Design review of a minibinder against 3-oxoacyl-ACP reductase

A lone tryptophan marks this site on a gammaproteobacterial 3-oxoacyl-ACP reductase. It sits on a strand with backbone available for pairing, beside a helix bearing valine, threonine, arginine and phenylalanine. Every structure and binding effect described here comes from computation, with nothing measured.

Target sequence: MAVMAITGGTAGVGKATALRFAQAGYDVGIIARDGRSLEATKQELLRCGVRVHTVQADVANADAILTAAGEIENRLGAIEVWVNNAMCAVLAPFRAMTTTNLDG

Starting 73-residue binder: DESKSLLIEFDENKGTITVKVGDEVRTYEFEYSESFFEEPEEDTTVAEYEINGLIVELYLDKNDKVVSIRFRN

Backbone model:
């Protein structure tokens, strides 16, 4: 099963994107600041029949995002798609994951 | 056929989408709506990205703004 991860996926275009990936059969990892919004969004995604892992974190903090990405990969598997809202340092985690793909 | 990842970055304040696949990076203007993830009814052009069997289609209007995005395989 393919895995996608998203920062800020509890509202707006981010939430809509996460829902579309879940409807397409992707397991979803969500990183956001607000725990109540994370839980509500998780329940919506679970109705699509996929696995969901949520991480409450400060998405403006690169170290917090790196930690969250590791949790998602431990729970769901390698992240193939990353979706980000521009309020965070997501490019650093993608650079690290892209380098890992090149090591094979 | 190589394992690659897809990055999609939405910047709602600037109204842009950036798509990165491998070393290729493209940035588009976009207009979000309730039908953003549905096939558009009007004539559009399509920017297409493929990674690991996933196809991402960005539907562009006459002003080269993304008005719809679809995910399929």
């Amino acid at each position: 099963m393919a895995v996608m991860a998203i920062t800020g996926g509890t509202a707006g275009v981010g939430k809509a994107t996460a829902l579309r990936f879940a409807q397409a059969g992707y397991d979803v990892g969500i990183i956001a600041r607000d725990g109540r919004s994370l839980e509500a969004t998780k329940q919506e995604l679970l109705r699509c029949g996929v696995r969901v892992h949520t991480v409450q974190a400060d998405v403006a903090n690169a170290d917090a995002i790196l930690t969250a990405a590791g949790e998602i990969e431990n729970r769901l598997g390698a992240i193939e798609v990353w979706v980000n809202n521009a309020m965070c340092a997501v490019l650093a985690p993608f650079r690290a994951m892209t380098t890992t793909n090149l090591d094979g | 056929d190589e394992s690659k990842s897809l990055l999609i970055e939405f910047d709602e304040n600037k109204g842009t989408i950036t798509v990165k696949v491998g070393d290729e990076v493209r940035t588009y203007e976009f207009e979000y709506s309730e039908s953003f993830f549905e096939e558009p009814e009007e004539d559009t052009t399509v920017a297409e990205y493929e990674i690991n069997g996933l196809i991402v289609e960005l539907y562009l209007d006459k002003n080269d703004k993304v008005v719809s995005i679809r995910f399929r395989n």

The binder's first strand pairs with the target's through backbone hydrogen bonds from Leu6, Ile8 and Phe10 to target Glu80, Trp82, Asn84 and Ala86. Binder Tyr32, Phe36, Phe37 and Phe71 cover the target helix between Val13 and Phe21. All changes are in the binder, and each mutant is built on and compared with the reference, the best design up to that point.

L7S/E9D alters the first strand, where Leu7 lies against target Trp82 and Phe94, and Glu9 hydrogen-bonds to target Asn84 and touches Ala86. Predicted affinity is about the same, and the reference stays. Ser7 only grazes the target, while Asp9 keeps the bond to Asn84. The leucine's contacts may be worth little, though the two changes could offset each other.

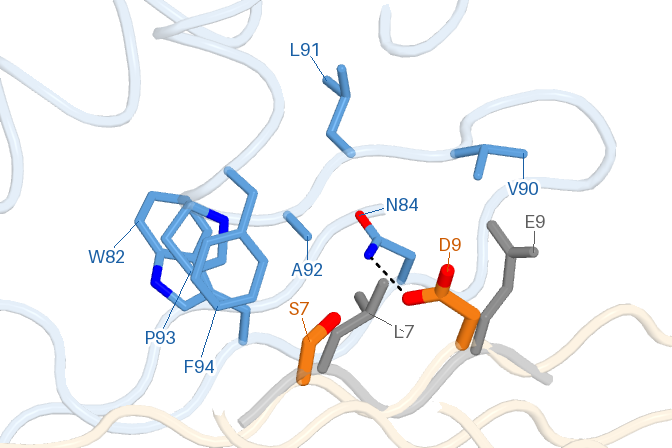
L7S/E9D near target Trp82, Asn84 and Phe94, with old side chains gray, new ones orange and target residues blue. The close-ups each come from a single predicted structure, whose polar contacts are dashed; the discussion ignores those that don't recur across predictions.

L7I/F37Y/F71R replaces Leu7 along with Phe37, which spans target Val13, Ala16, Thr17 and Arg20, and Phe71, which rests on target Arg20 and Phe21. The mutant is inferior by the score and is dropped. It has no reliable pose from which to read contacts. An arginine facing Arg20 could be repelled, but no single change can be blamed.

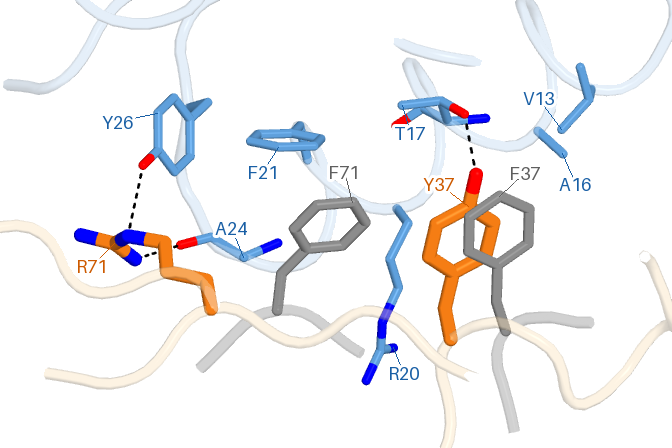
F37Y and F71R beside target Val13, Thr17, Arg20 and Phe21.

S3L changes a loop serine that has no lasting contact with the target. Predicted binding is essentially unchanged, so Ser3 remains. The leucine just brushes target Ala78 and Arg95, probably burying too little surface to matter.

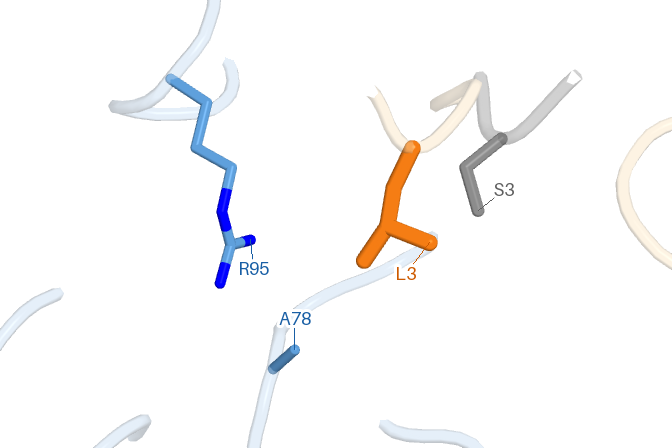
S3L with target Ala78 and Arg95.

F10Y adds a hydroxyl to the first-strand ring that sits among target Val13, Thr17 and Val83. This mutant is predicted to bind more tightly and becomes the reference. Tyr10 keeps the packing and backbone bonds and adds a hydrogen bond to Thr17, while binder Tyr32 gains contact with target Gly12. Tyrosine likely suits a nonpolar patch with a polar partner at its edge.

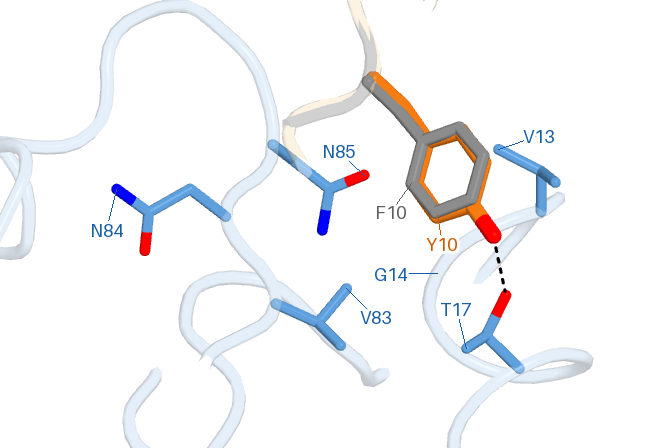
F10Y among target Val13, Thr17 and Val83.

L6V shortens the side chain that meets target Val81, at a position whose backbone pairs with Glu80 and Trp82. Predicted affinity is much lower, and Leu6 is kept. The backbone bonds survive, but the Val81 contact disappears and the binder shifts. Valine seems too short to seat this end of the strand.

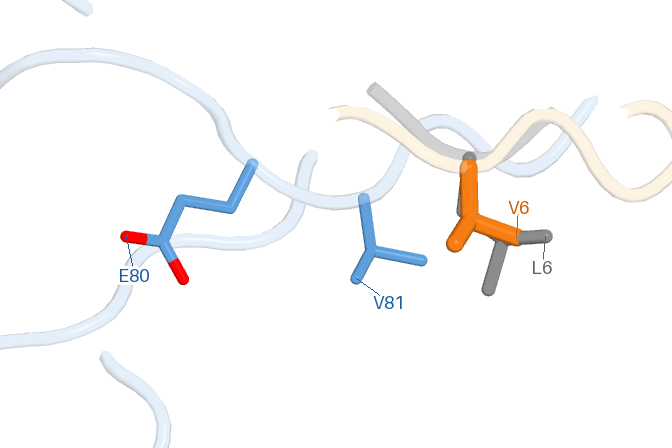
L6V next to target Glu80 and Val81.

V56I/N73Q lengthens Val56, a fifth-strand residue with no steady target contact, and the terminal Asn73, which skims target Ala24 and Tyr26. The pair is predicted to boost binding, and both enter the reference. Ile56 reaches target Phe21, and Gln73 hydrogen-bonds to the backbone of Ala24. Binder Ile8 also gains contact with Phe21, and binder Ile51 with target Val81. The extra reach plausibly closes small gaps, although neither change is tested alone.

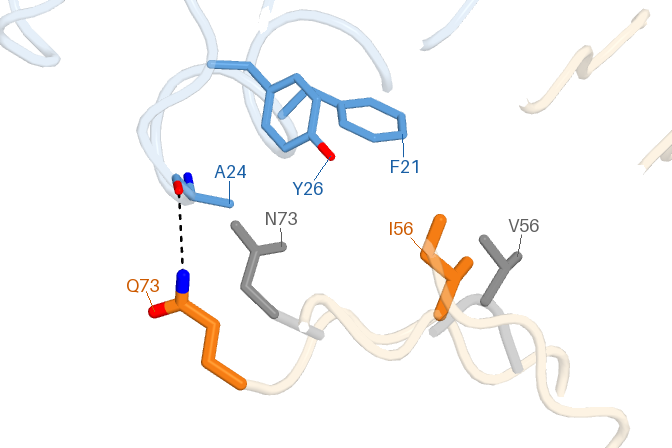
V56I/N73Q with target Phe21, Ala24 and Tyr26.

E9D/V21L/S33D shortens the acid bonded to target Asn84 and changes binder Val21, in the second strand, and Ser33, in a loop, both without stable target contacts. Predicted affinity is higher, and all three are carried forward. Asp9 engages Asn84 as the glutamate did, and Leu21 and Asp33 stay off the interface. The contacts do not explain the gain.

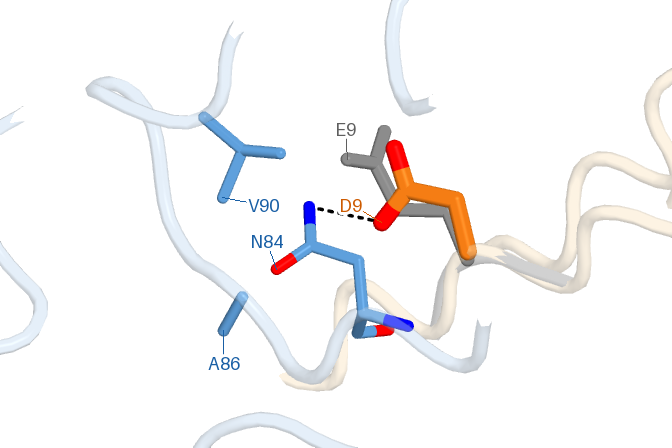
E9D near target Asn84, Ala86 and Val90.

L7K puts a charged residue in place of the leucine against target Trp82 and Phe94. The score is about level, and the reference keeps leucine. Lys7 still lies along Trp82 but leaves Phe94, and binder Asp9 loses its packing against Asn84. Lysine's hydrocarbon stem may stand in for leucine, with its charge in solvent.

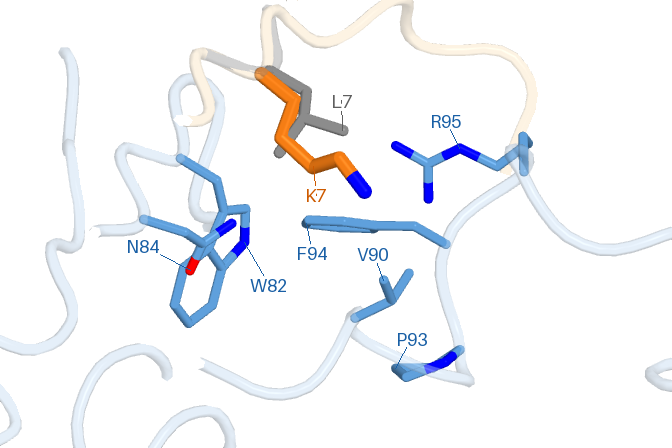
L7K beside target Trp82, Asn84 and Phe94.

L7K/N13D/E29P combines that change with replacements of binder Asn13, in a loop, and Glu29, in the third strand, neither in regular contact with the target. Predicted binding holds about steady, and none is adopted. The contacts change as they did with L7K alone, and Asp13 and Pro29 add none, which suggests that both are tolerated.

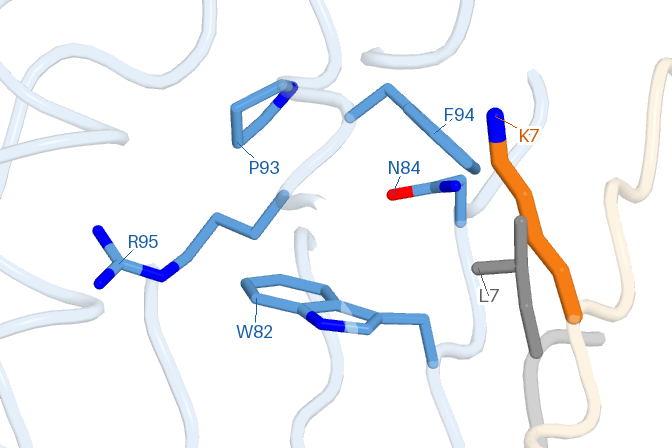
L7K of L7K/N13D/E29P, with target Trp82, Pro93 and Phe94.

K4V/I8S replaces Lys4, a loop residue in glancing contact with target Glu80, and Ile8, which touches target Phe21 and Val83 and pairs with Trp82 and Asn84. The mutant is predicted to bind more weakly and is set aside. The binder takes a different pose, in which neither new residue holds on to the target. Losing a hydrophobic side chain in mid-strand is the likelier cause, though it is not isolated.

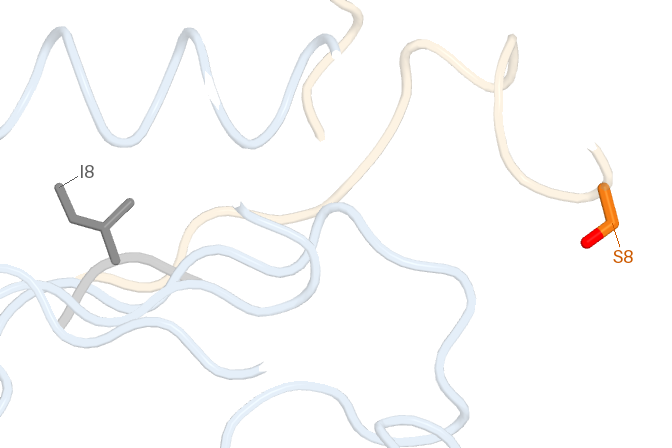
I8S with the old binder laid onto the new pose, and no target residue near enough to draw.

L6E/L7Q/F37I changes the leucines that touch target Val81, Trp82 and Phe94, together with Phe37, which covers the helix and now also has a backbone hydrogen bond to target Arg20. Predicted affinity falls sharply, leaving the reference in place. Glu6 loses Val81 and the pairing with Glu80, Gln7 makes only faint contacts, and Ile37 keeps just Ala16 and Arg20. Binder Phe71 picks up Thr17, but Ile56 leaves Phe21. An acid near Glu80 and thinner cover on the helix may both contribute.

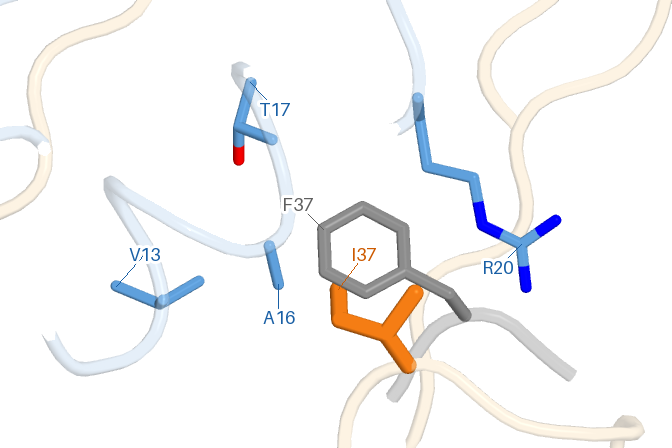
F37I against target Val13, Ala16, Thr17 and Arg20.

L7I/Y32N/I56D swaps Leu7 at target Trp82 and Phe94, Tyr32 at target Gly12 and Val13, and Ile56 at target Phe21. It is far inferior by the score and is discarded. The pose shifts, with Ile7 moving to Ala92 and Pro93, Asn32 keeping only Val13, and Asp56 letting go of the target. Binder Tyr10 loses its backbone bond to Ala86, and Glu12 and Ile51 lose their holds on Val13 and Val81. A charge beside Phe21 is probably costly, but the other changes may share the blame.

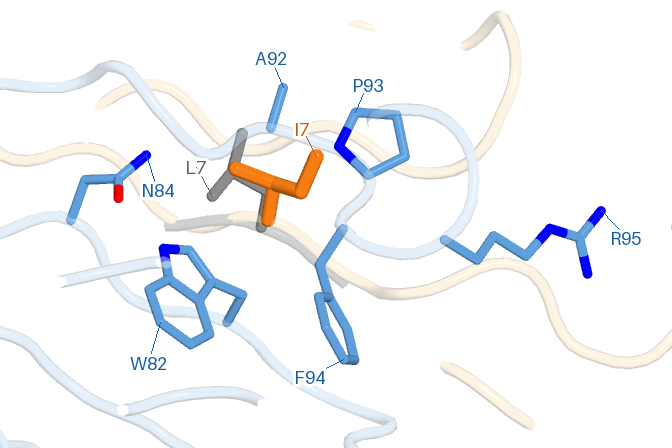
L7I with target Trp82, Ala92, Pro93 and Phe94.

L6Y places an aromatic ring where leucine meets target Val81. It is predicted to diminish binding greatly and is not kept. Tyr6 retains the backbone bonds and the Val81 contact, so the contacts give no explanation. The space may be poorly shaped for a rigid ring with a polar tip.

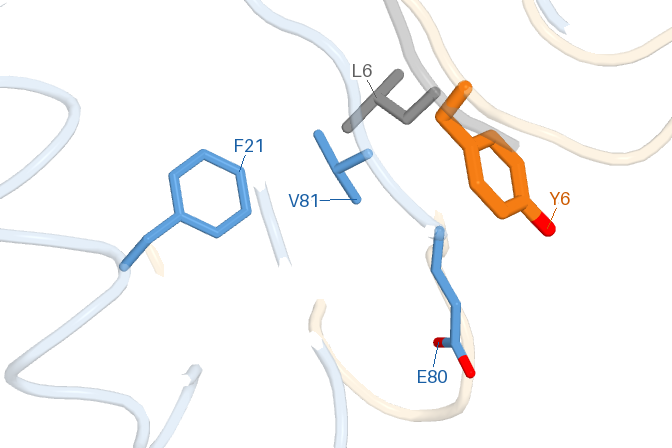
L6Y near target Phe21, Glu80 and Val81.

E12K/I51V/F71Y changes the loop residue Glu12 at target Val13, the fourth-strand Ile51 at target Glu80 and Val81, and Phe71 at target Arg20 and Phe21. The mutant is predicted to bind far more weakly, and the reference stands. Lys12 scarcely reaches Val13, Val51 gives up Glu80 but gains a backbone hydrogen bond to target Tyr26, and Tyr71 keeps the old ring's partners. Binder Tyr10 loses its bond to Ala86, and Phe37 leaves Thr17. That end of the interface appears to loosen, though the responsible change is unclear.

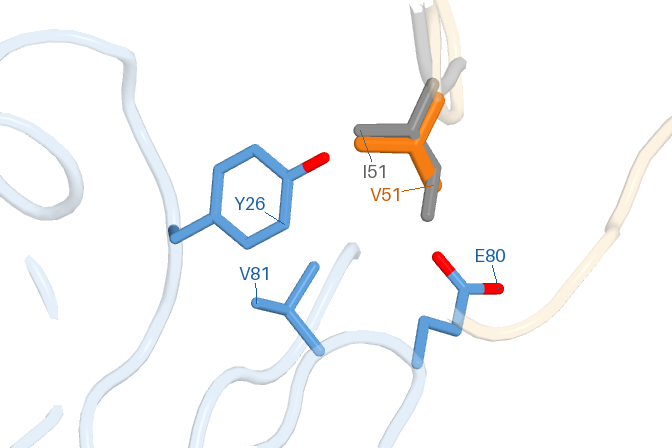
I51V with target Tyr26, Glu80 and Val81.

D9M/E12K/F37Y replaces Asp9, bonded to target Asn84, Glu12, against target Val13, and Phe37, across the helix. Predicted affinity is much lower, and the changes are left behind. The model cannot place this binder with confidence. Methionine is unlikely to replace the Asn84 bond, and E12K and F37Y each appeared in an earlier inferior mutant, so all three are suspect.

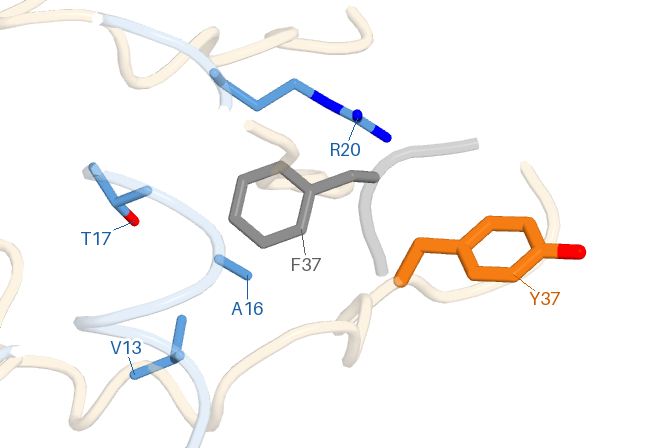
F37Y laid onto the reference pose, with target Val13, Ala16, Thr17 and Arg20.

L6I exchanges the leucine at target Val81 for its isomer. Binding is predicted to be weaker, so leucine stays. Ile6 keeps its local contacts, but the binder shifts. Its Ser5 meets target Glu80, while its Ile51, Leu54 and Ile56 lose target Val81, Ala24 and Phe21, respectively. Branching next to the backbone, as in valine, may disturb the fit of the whole sheet.

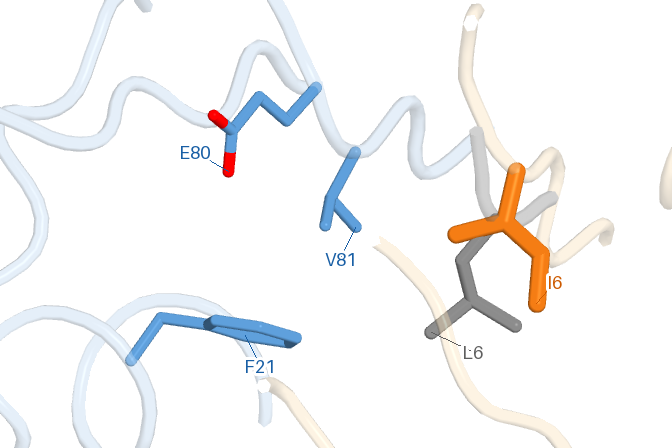
L6I beside target Phe21, Glu80 and Val81.

L6Y/L7I/Q73Y changes the leucines at target Val81, Trp82 and Phe94, and the glutamine bonded to the backbone of target Ala24. The mutant is inferior by the score and is not adopted. Tyr6 keeps leucine's contacts, Ile7 moves to Ala92, and Tyr73 bonds to the backbone of target Gln23 instead. Binder Tyr32 gains Ala16, while Leu54 loses Ala24. L6Y could account for the decline, and its companions may soften it.

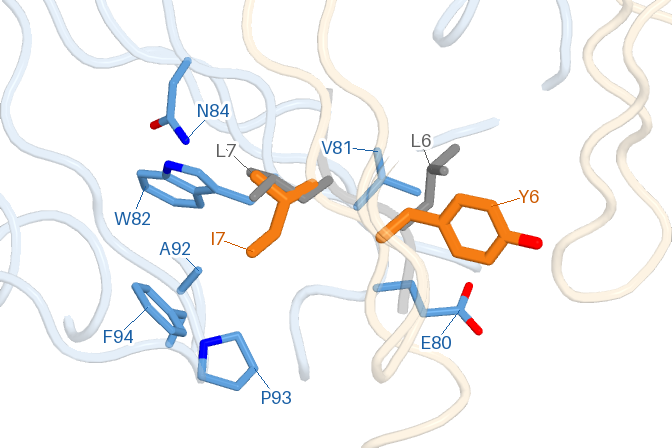
L6Y and L7I with target Val81, Trp82, Ala92 and Phe94.

The best design carries E9D/F10Y/V21L/S33D/V56I/N73Q. It is predicted to bind far more tightly than the starting binder, and its interface is modelled with confidence.

Final sequence: DESKSLLIDYDENKGTITVKLGDEVRTYEFEYDESFFEEPEEDTTVAEYEINGLIIELYLDKNDKVVSIRFRQ

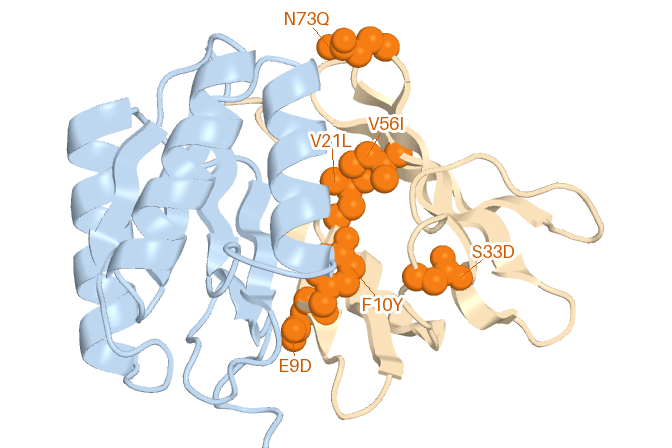
The final complex, with the target pale blue, the binder pale orange and side chains that differ from the start as orange spheres.

For this target, the predictions favor a strand paired along Glu80 to Ala86, with close-fitting side chains at binder positions 6, 8 and 10. Position 6 prefers leucine at target Val81, since valine, isoleucine and tyrosine each lower predicted affinity on their own. Position 8 appears to need a hydrophobic residue against target Phe21 and Val83, and position 10 favors a tyrosine bonded to target Thr17. Either acid at position 9 can engage target Asn84. Position 7 tolerates lysine despite facing the prominent Trp82, and position 3 accepts leucine without benefit.

Along the target helix, the predictions favor aromatic cover from binder Tyr32, Phe37 and Phe71, with Ile56 against target Phe21 and Gln73 reaching the Ala24 backbone, though this evidence comes from combined changes. With the same caution, they argue against charges at 6, 56 or 71, serine at 8, lysine at 12, and tyrosine or isoleucine at 37.